# Mutating a nanobody against a spore coat protein U/FanG domain

The target is a spore coat protein U/FanG domain-containing protein from Sphingomonadaceae.

Target sequence: MAETSRTFRVGAVIANGCAVSAETGGSWGSIDLGSVNGVDGGAAQGSLVTAVAAGLQIDCTPGMSVTLTADNGTQPANGVRQLVHATRPADRLPYQLFANGSQTPWTSQAIALAFPIGTSRLSVPVQARAVVQRGVAAGRYSDVVRITVTW

Starting nanobody, numbered sequentially along the chain: QVQLVESGGSLVQPGGSLRLSCAASGRTSSLYAMGWFRQAPGKEREFVAAILLVNDAANYADSAKGRFTLSRDNTKNTVYLQMNSLKPDDTAVYYCAASRSNIITNPPDQFDYWGQGTQVTVSS

Modelled complex:
């Protein structure tokens, strides 16, 4: 009784990649600092909320790393981000961003996300803080920050 | 449960080169990044460079780009900072740091473990 055998290979290629979740229009979400009485002023803060997470959610192939950077907003002054009054562009409120619970403002430094084996999703908490001076003009103040993801 | 030990700090002339080493011991499997910070007298501790342990990707502070290179040896428990074209402004105590977080930002409060520091002095 004789035997013979042969083999064949089975293989696939899994490509590296990342996906980010966005609301309609390409926005990740918003940070609402709430309302502050313009007569008294005061401190205001809020956290980034998206449709899917409390923070910047990044999905990537395990084994990858990516970097996040944030711009200085649409109307920075001397490198400081500003919330701009909706109808009075000269009326502005400086604010700062903080990432991942850091006490150091998030300005131009990159945030790295490492995806070890078994991890395909990370969320980065982001907080904004402002101190509103007394006597600022009433109204809605806003800014837009662009986040760049590089891998 | 991680210990970091720096070595290689010394006095060098401007334009010179120096290589710093940081050896990690203990529960090193919990680490996701290792890096270097520096602190000059009267200044705050500042980020220099960090390397991600998942894929050896490195990032650098603007003051270090083009002059400093961060690398690891094949054992993956030691990182090196090769410093070239040294200037007097590079004089500082250099600290090794490590993070257990998958989300690695550059501020010092984002690193869990620190070495004792090694002095680098650049003077003519």
């Amino acid at each position: 009784m004789a035997e013979t055998s042969r083999t064949f290979r089975v293989g696939a290629v899994i490509a590296n990649g990342c996906a980010v979740s966005a609301e309609t229009g390409g926005s990740w979400g918003s940070i609402d600092l709430g309302s502050v009485n313009g007569v008294d002023g005061g401190a205001a803060q809020g956290s980034l909320v998206t449709a899917v997470a409390a923070g910047l959610q990044i999905d990537c192939t395990p084994g990858m790393s990516v970097t996040l950077t944030a711009d200085n907003g649409t109307q920075p002054a001397n490198g400081v981000r500003q919330l701009v009054h909706a109808t009075r562009p000269a009326d502005r409120l400086p604010y700062q961003l903080f990432a991942n619970g850091s006490q150091t403002p998030w300005t131009s430094q990159a945030i790295a996300l490492a995806f070890p084996i078994g991890t395909s999703r990370l969320s980065v908490p982001v907080q904004a803080r402002a101190v509103v001076q007394r006597g600022v003009a009433a109204g809605r103040y806003s800014d837009v920050v662009r986040i760049t993801v590089t891998w | 449960q991680v210990q970091l030990v720096e070595s290689g700090g010394s006095l060098v002339q401007p334009g010179g080169s120096l290589r710093l080493s940081c050896a990690a011991s203990g529960r090193t499997s919990s680490l996701y990044a290792m890096g270097w910070f520096r602190q000059a007298p009267g200044k705050e501790r500042e980020f220099v460079a960090a390397i991600l342990l998942v894929n050896d990707a490195a990032n650098y502070a603007d003051s270090a780009k083009g002059r400093f290179t961060l690398s690891r040896d094949n054992t993956k428990n030691t990182v090196y900072l090769q410093m070239n074209s040294l200037k007097p402004d590079d004089t500082a105590v250099y600290y090794c740091a490590a993070s257990r977080s998958n989300i690695i930002t550059n501020p010092p409060d984002q690193f869990d473990y620190w070495g004792q520091g090694t002095q680098v002095t650049v003077s003519s």

All structures and binding effects described here come from computation rather than experiment.

## Step 1. What does N102D + D109E do in CDR3?

Prediction: The variant binds far worse. In the reference, the starting nanobody, Asn102 makes a backbone hydrogen bond with target Ala114 and touches Leu122, while Asp109 hydrogen-bonds to target Ser102 and Gln103. The variant finds no reliable pose, so neither mutation can be singled out.

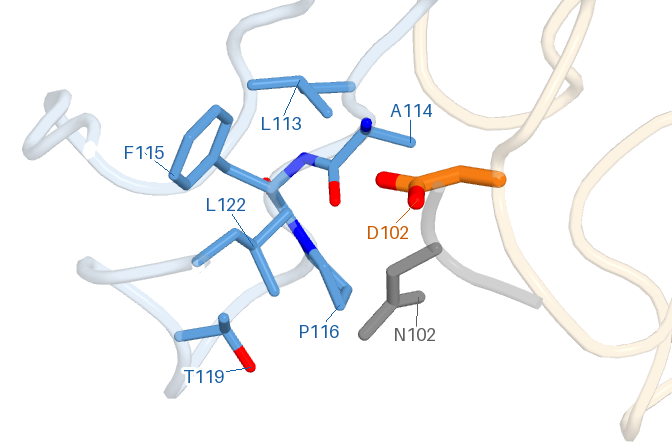
N102D overlaid on the reference pose near target Ala114 and Leu122, with the old side chain gray, the new one orange and target residues blue. Throughout, dashed lines are the polar contacts of just the one model drawn; the discussion ignores those that don't recur across predictions.

## Step 2. How does N55M + N102L fare?

Prediction: Affinity is much lower, and the binding mode is uncertain. Both mutations replace a polar amide with a hydrophobic side chain. In CDR2, methionine is poorly suited to Asn55's hydrogen bond with target Ser65, which may contribute.

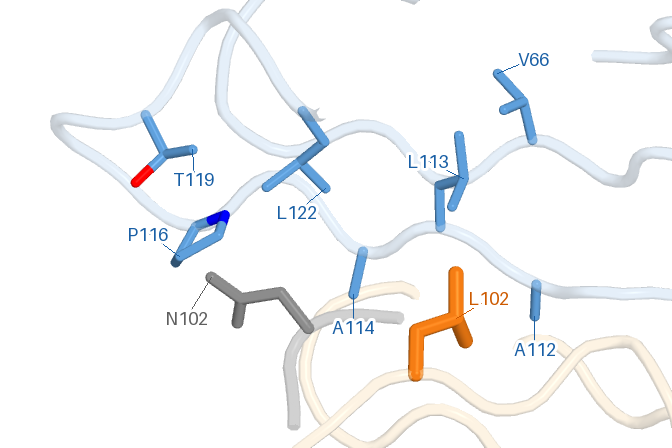
N102L overlaid on the reference pose near target Ala114, Pro116 and Leu122.

## Step 3. What happens with P107D in CDR3?

Prediction: The mutation is beneficial and becomes part of the reference. Pro107 rests against target Thr104, whereas Asp107 hydrogen-bonds to target Ser102 and the Gln103 backbone, taking over from the nanobody's Asp109. A carboxylate may reach this polar loop more comfortably from position 107.

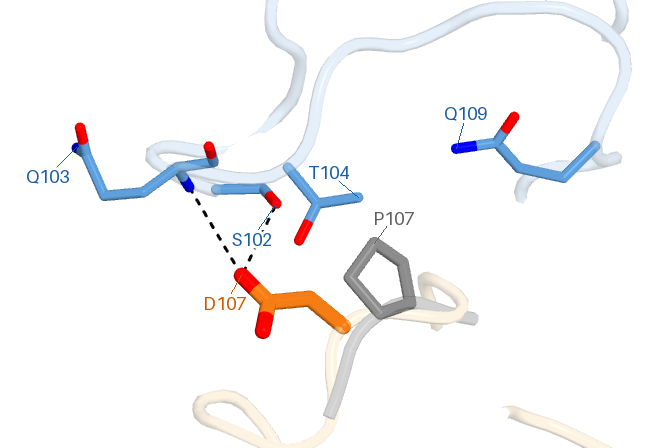
P107D beside target Ser102, Gln103 and Thr104.

## Step 4. What is the effect of Y32F + N102Y?

Prediction: The pair underperforms badly in silico. In CDR1, Phe32 touches target Pro116 just as tyrosine does. Tyr102 keeps the backbone bond to target Ala114 and trades packing on that residue for Pro116 and Thr119. Its bulk may be awkward here, but the contacts reveal no clear cause.

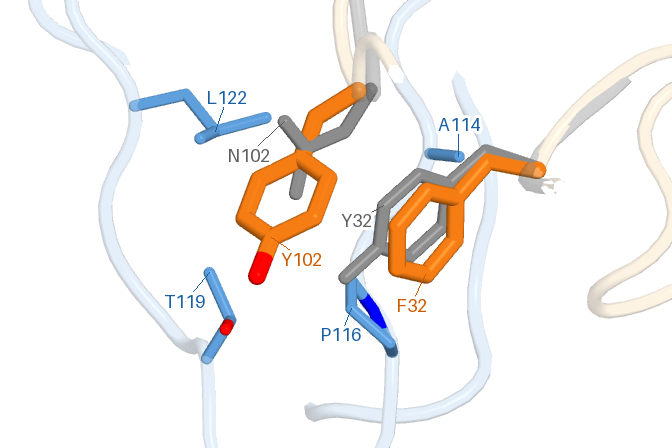
N102Y and Y32F with target Ala114, Pro116, Thr119 and Leu122.

## Step 5. How does L52F in CDR2 affect binding?

Prediction: Binding is worse. Leu52 touches only target Ala112, while the ring also covers Ser65, Leu113 and Ala114. However, nanobody Val54 loses target Gly63 and Ala114, and nanobody Ile103 loses target Val124. In this setting the larger side chain seems to gain contact at its neighbours' expense.

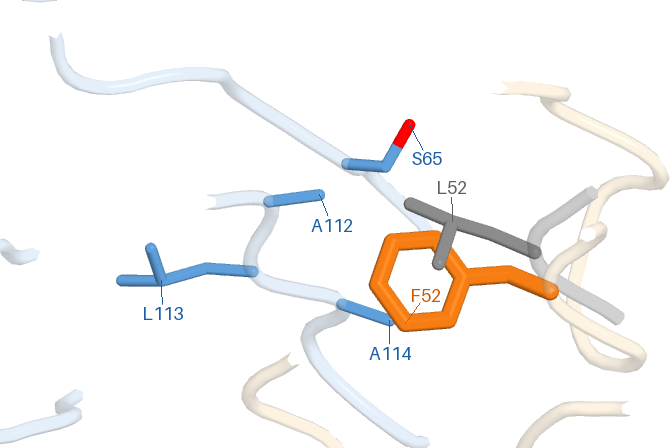
L52F against target Ser65, Ala112, Leu113 and Ala114.

## Step 6. What comes of N102A?

Prediction: The mutation is deleterious. Alanine retains the backbone bond to target Ala114 and the contact with Leu122, but no longer packs against Ala114. It probably fills this site too sparsely.

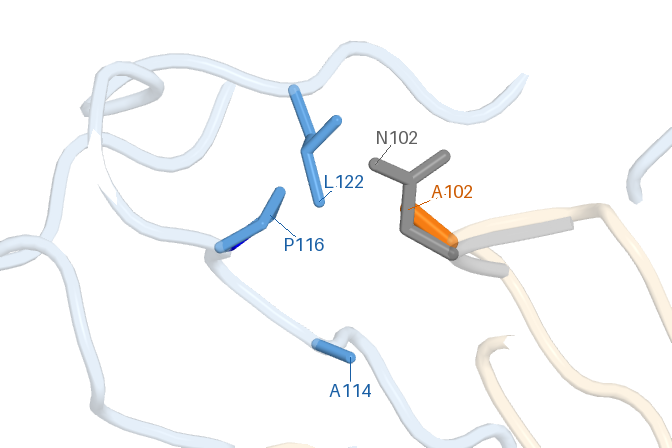
N102A near target Ala114, Pro116 and Leu122.

## Step 7. Where does L52R + N102E lead?

Prediction: Affinity falls steeply, with no convincing pose. The reference residues sit on target Ala112, Ala114 and Leu122, whose side chains cannot compensate a charge. That mismatch is a plausible cause for either mutation.

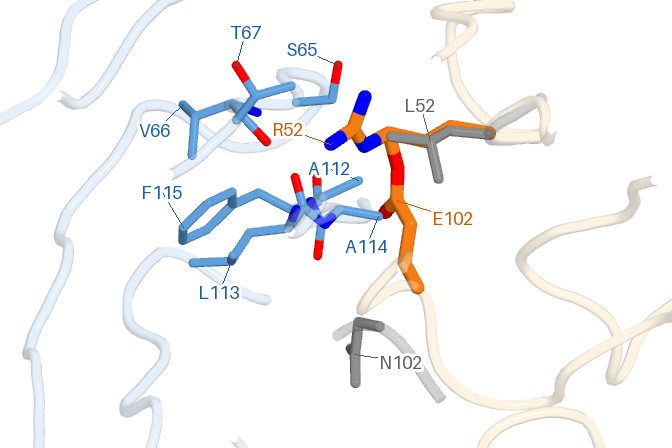
N102E and L52R overlaid on the reference pose along target Ala112 to Phe115.

## Step 8. How does L52F + N102P compare?

Prediction: The pair outperforms the reference in silico, and both mutations are carried forward. Phe52 spreads from target Ala112 onto Leu113 and Ala114. Pro102 keeps the backbone bond to target Ala114, necessarily through its carbonyl, and packs on Pro116 and Leu122. Nanobody Val54 shifts to target Ile117, and nanobody Asn55 gains a bond to the target's Gly63 backbone.

Since L52F alone is deleterious in step 5, the gain appears to need proline, which may stiffen CDR3 in a suitable shape. N102P is not tested alone.

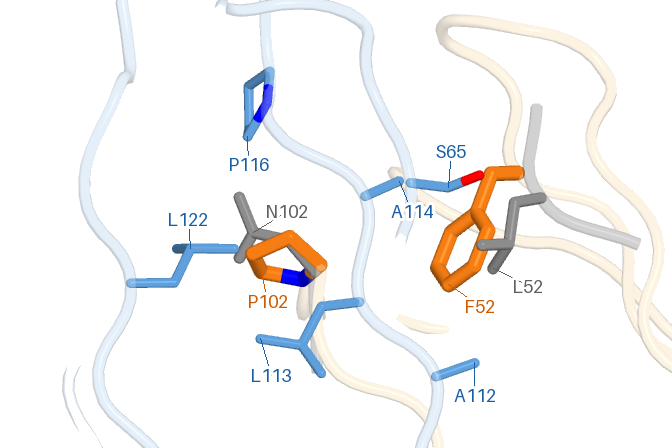
N102P and L52F with target Ala112, Leu113, Ala114, Pro116 and Leu122.

## Step 9. What does P102M change?

Prediction: The variant binds much worse. Methionine has the same partners as proline, target Ala114, Pro116 and Leu122, although nanobody Val54 slips from target Ile117 to Gly63. This suggests that proline's compact, rigid ring matters more than hydrophobicity alone.

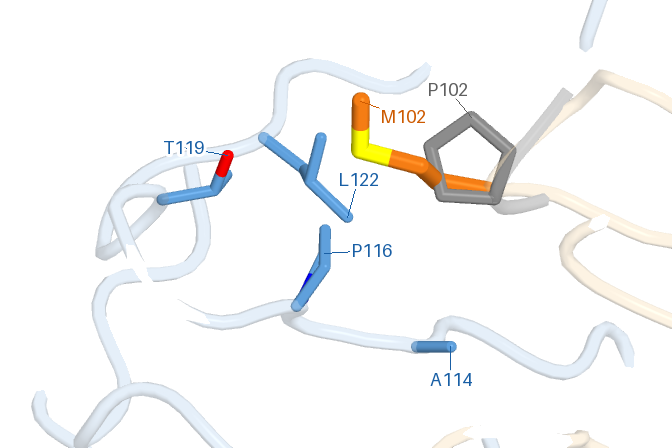
P102M near target Ala114, Pro116 and Leu122.

## Step 10. What follows from V54T + T105I?

Prediction: Together they are strongly deleterious. Position 54 in CDR2 moves from target Ile117 to Pro116. Position 105 in CDR3 leaves target Ile111 to pack on Ala112 and bond with its backbone. Nanobody Pro102 loses all its target contacts, suggesting that CDR3 has slid along the strand.

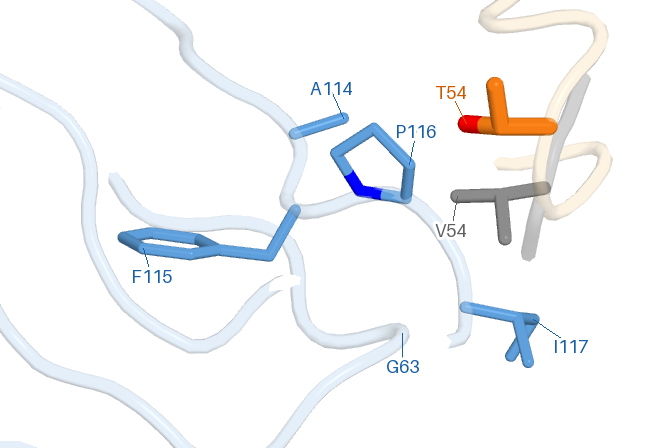
V54T near target Pro116 and Ile117.

## Step 11. How does P102D behave?

Prediction: Affinity is far lower, and no dependable pose emerges. Aspartate removes the ring and brings a charge to where proline meets the target's nonpolar Pro116 and Leu122. Either effect could be responsible, and N102D may have hurt step 1 through the same charge.

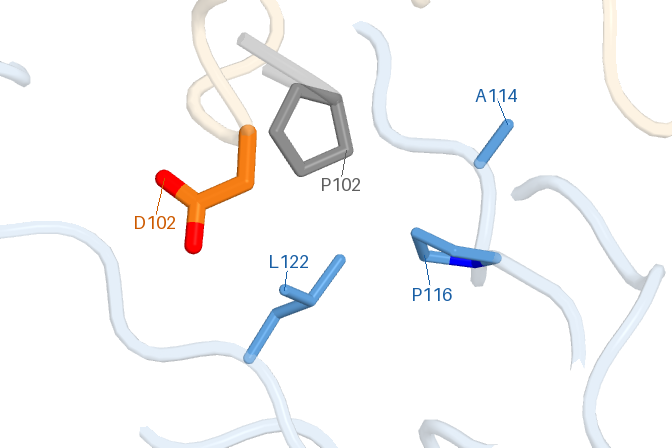
P102D overlaid on the reference pose near target Ala114, Pro116 and Leu122.

## Step 12. What does F52R + I103V do?

Prediction: The variant underperforms severely in silico and has no settled pose. Arginine replaces a ring lying on target Ala112, Leu113 and Ala114. Valine shortens a CDR3 side chain that reaches target Asn100, Leu113 and Val124. Both could weaken nonpolar packing.

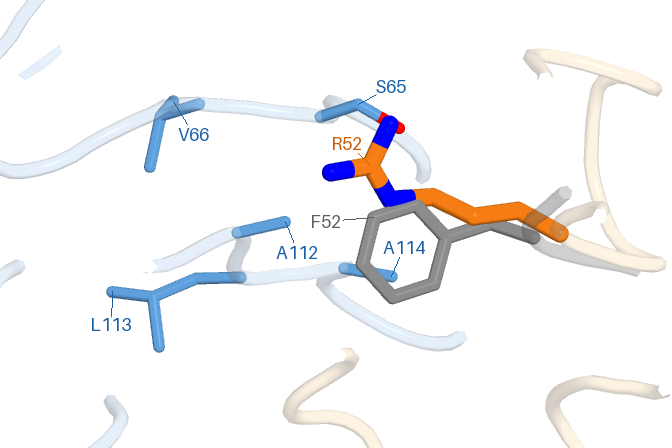
F52R near target Ser65, Ala112, Leu113 and Ala114.

## Step 13. What is the outcome of T105I + F111Y in CDR3?

Prediction: Binding is worse. Ile105 again gives up target Ile111 for a backbone bond with Ala112. Nanobody Pro102 loses its bond to target Ala114, and nanobody Ile103 loses target Asn100 and Leu113. Nanobody position 111 makes no lasting contact with either ring, so T105I is the likelier cause, echoing step 10.

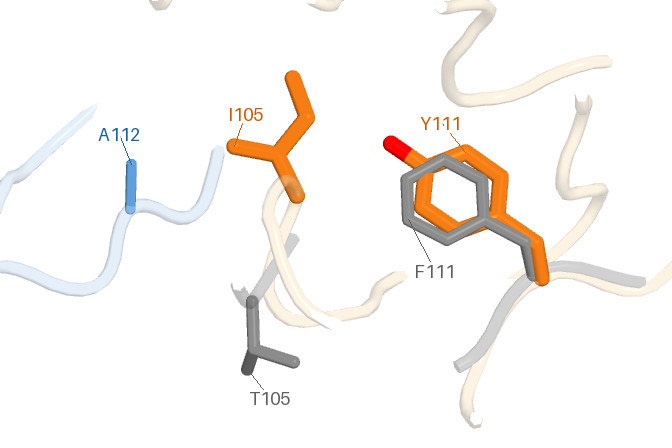
T105I and F111Y with target Ala112, the old binder overlaid on the new pose.

## Step 14. How does Y32H + I103Y perform?

Prediction: The pair is roughly neutral, and the reference stays. His32 still touches target Pro116. Tyr103 keeps isoleucine's partners and adds a hydrogen bond to the target's Ser123 backbone, while nanobody Asp107 loses its bond to target Gln103. These changes may cancel.

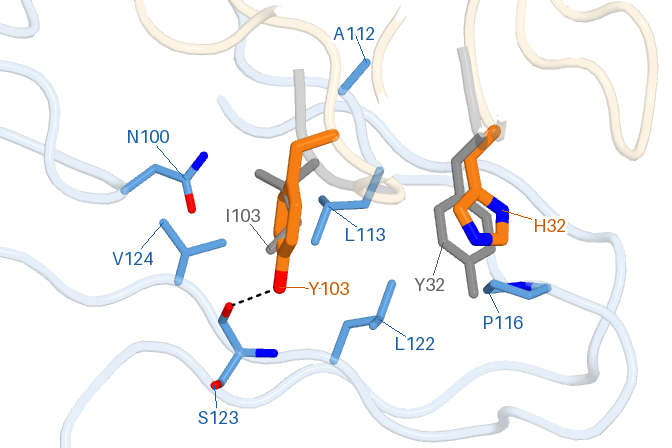
I103Y and Y32H with target Asn100, Leu113, Pro116, Ser123 and Val124.

## Step 15. What happens with F52L + T105I?

Prediction: Affinity drops sharply, and the pose is unreliable. The pair removes both the ring on target Ala112 to Ala114 and the threonine against target Ile111. The earlier shifts seen with Ile105 make it a suspect, but leucine may also contribute.

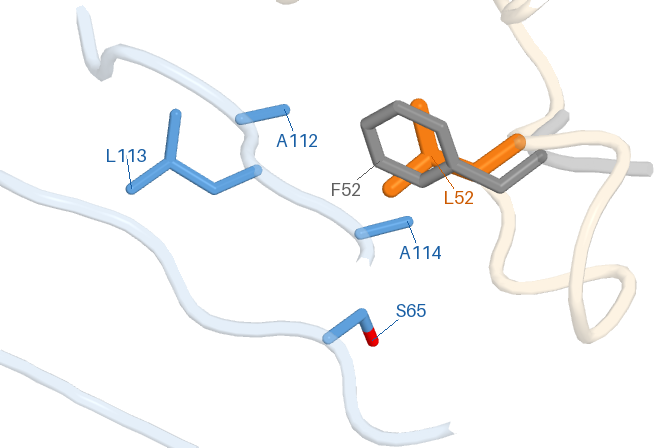
F52L near target Ala112, Leu113 and Ala114.

## Step 16. What effect does Y32W have?

Prediction: The mutation is deleterious. Tryptophan touches target Pro116 as tyrosine does, but nanobody Ile103 loses target Leu113 and Val124, and nanobody Gln110 loses a bond to target Asn100. The larger ring may nudge CDR3 out of place.

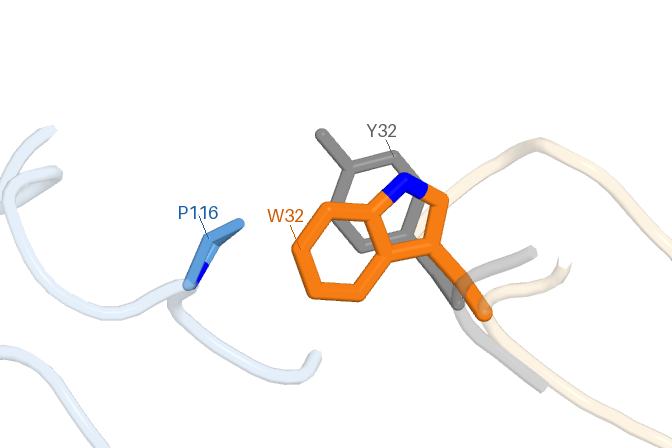
Y32W against target Pro116.

## Step 17. How does F52L + D107P fare?

Prediction: These two reversions bind far worse. Leu52 touches only target Ala112. Pro107 rests on target Ser102 and Thr104 without aspartate's hydrogen bonds, though nanobody Asp109 regains one to Ser102. Nanobody Pro102 also loses target Pro116, so proline there seems insufficient without support from Phe52, Asp107 or both.

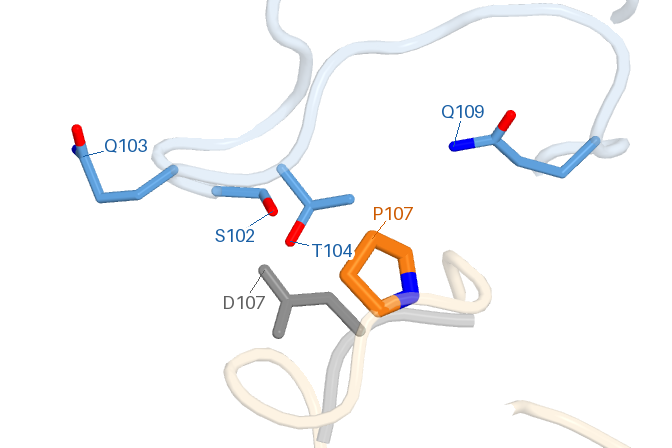
D107P beside target Ser102, Gln103 and Thr104.

## What does this target want from a binder?

The best design comes from step 8 and carries L52F + N102P + P107D. It is predicted to bind far better than the starting nanobody, with moderate confidence in the modelled interface.

Final sequence: QVQLVESGGSLVQPGGSLRLSCAASGRTSSLYAMGWFRQAPGKEREFVAAIFLVNDAANYADSAKGRFTLSRDNTKNTVYLQMNSLKPDDTAVYYCAASRSPIITNDPDQFDYWGQGTQVTVSS

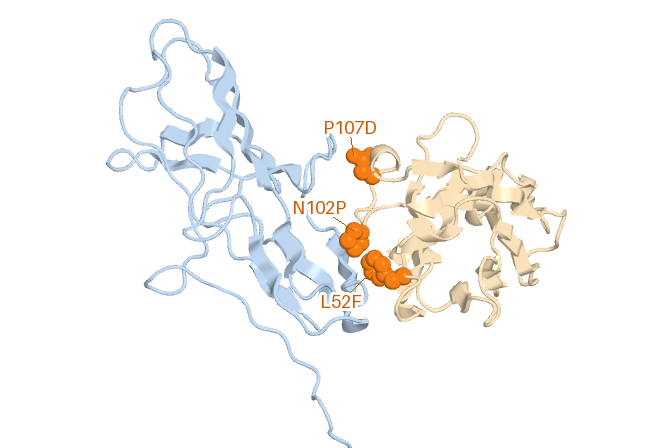
The final complex, with the target pale blue, the nanobody pale orange and the mutated side chains as orange spheres.

The predictions favor a CDR3 that pairs with the target's strand, with backbone bonds from nanobody Pro102 to Ala114 and from nanobody Ile104 to Ala112. Position 102 does best with compact, rigid proline, and position 52 with phenylalanine when that proline accompanies it. Position 103 suits a sizeable hydrophobic side chain against target Leu113 and Val124: isoleucine, or tyrosine as tested alongside His32. Position 32 favors a ring of modest size on target Pro116.

Around this core, the modelled polar contacts come from nanobody Asp107 to target Ser102 and Gln103, nanobody Gln110 to target Asn100, and nanobody Asn55 to target Gly63 and Ser65.

The predictions argue against charged, long or bulky residues at 102, alanine there, and tryptophan at 32. Arginine at 52 and isoleucine at 105 also look unfavorable, although both appear only in pairs. Added contacts tend not to pay off when they pull neighbouring residues away from the target.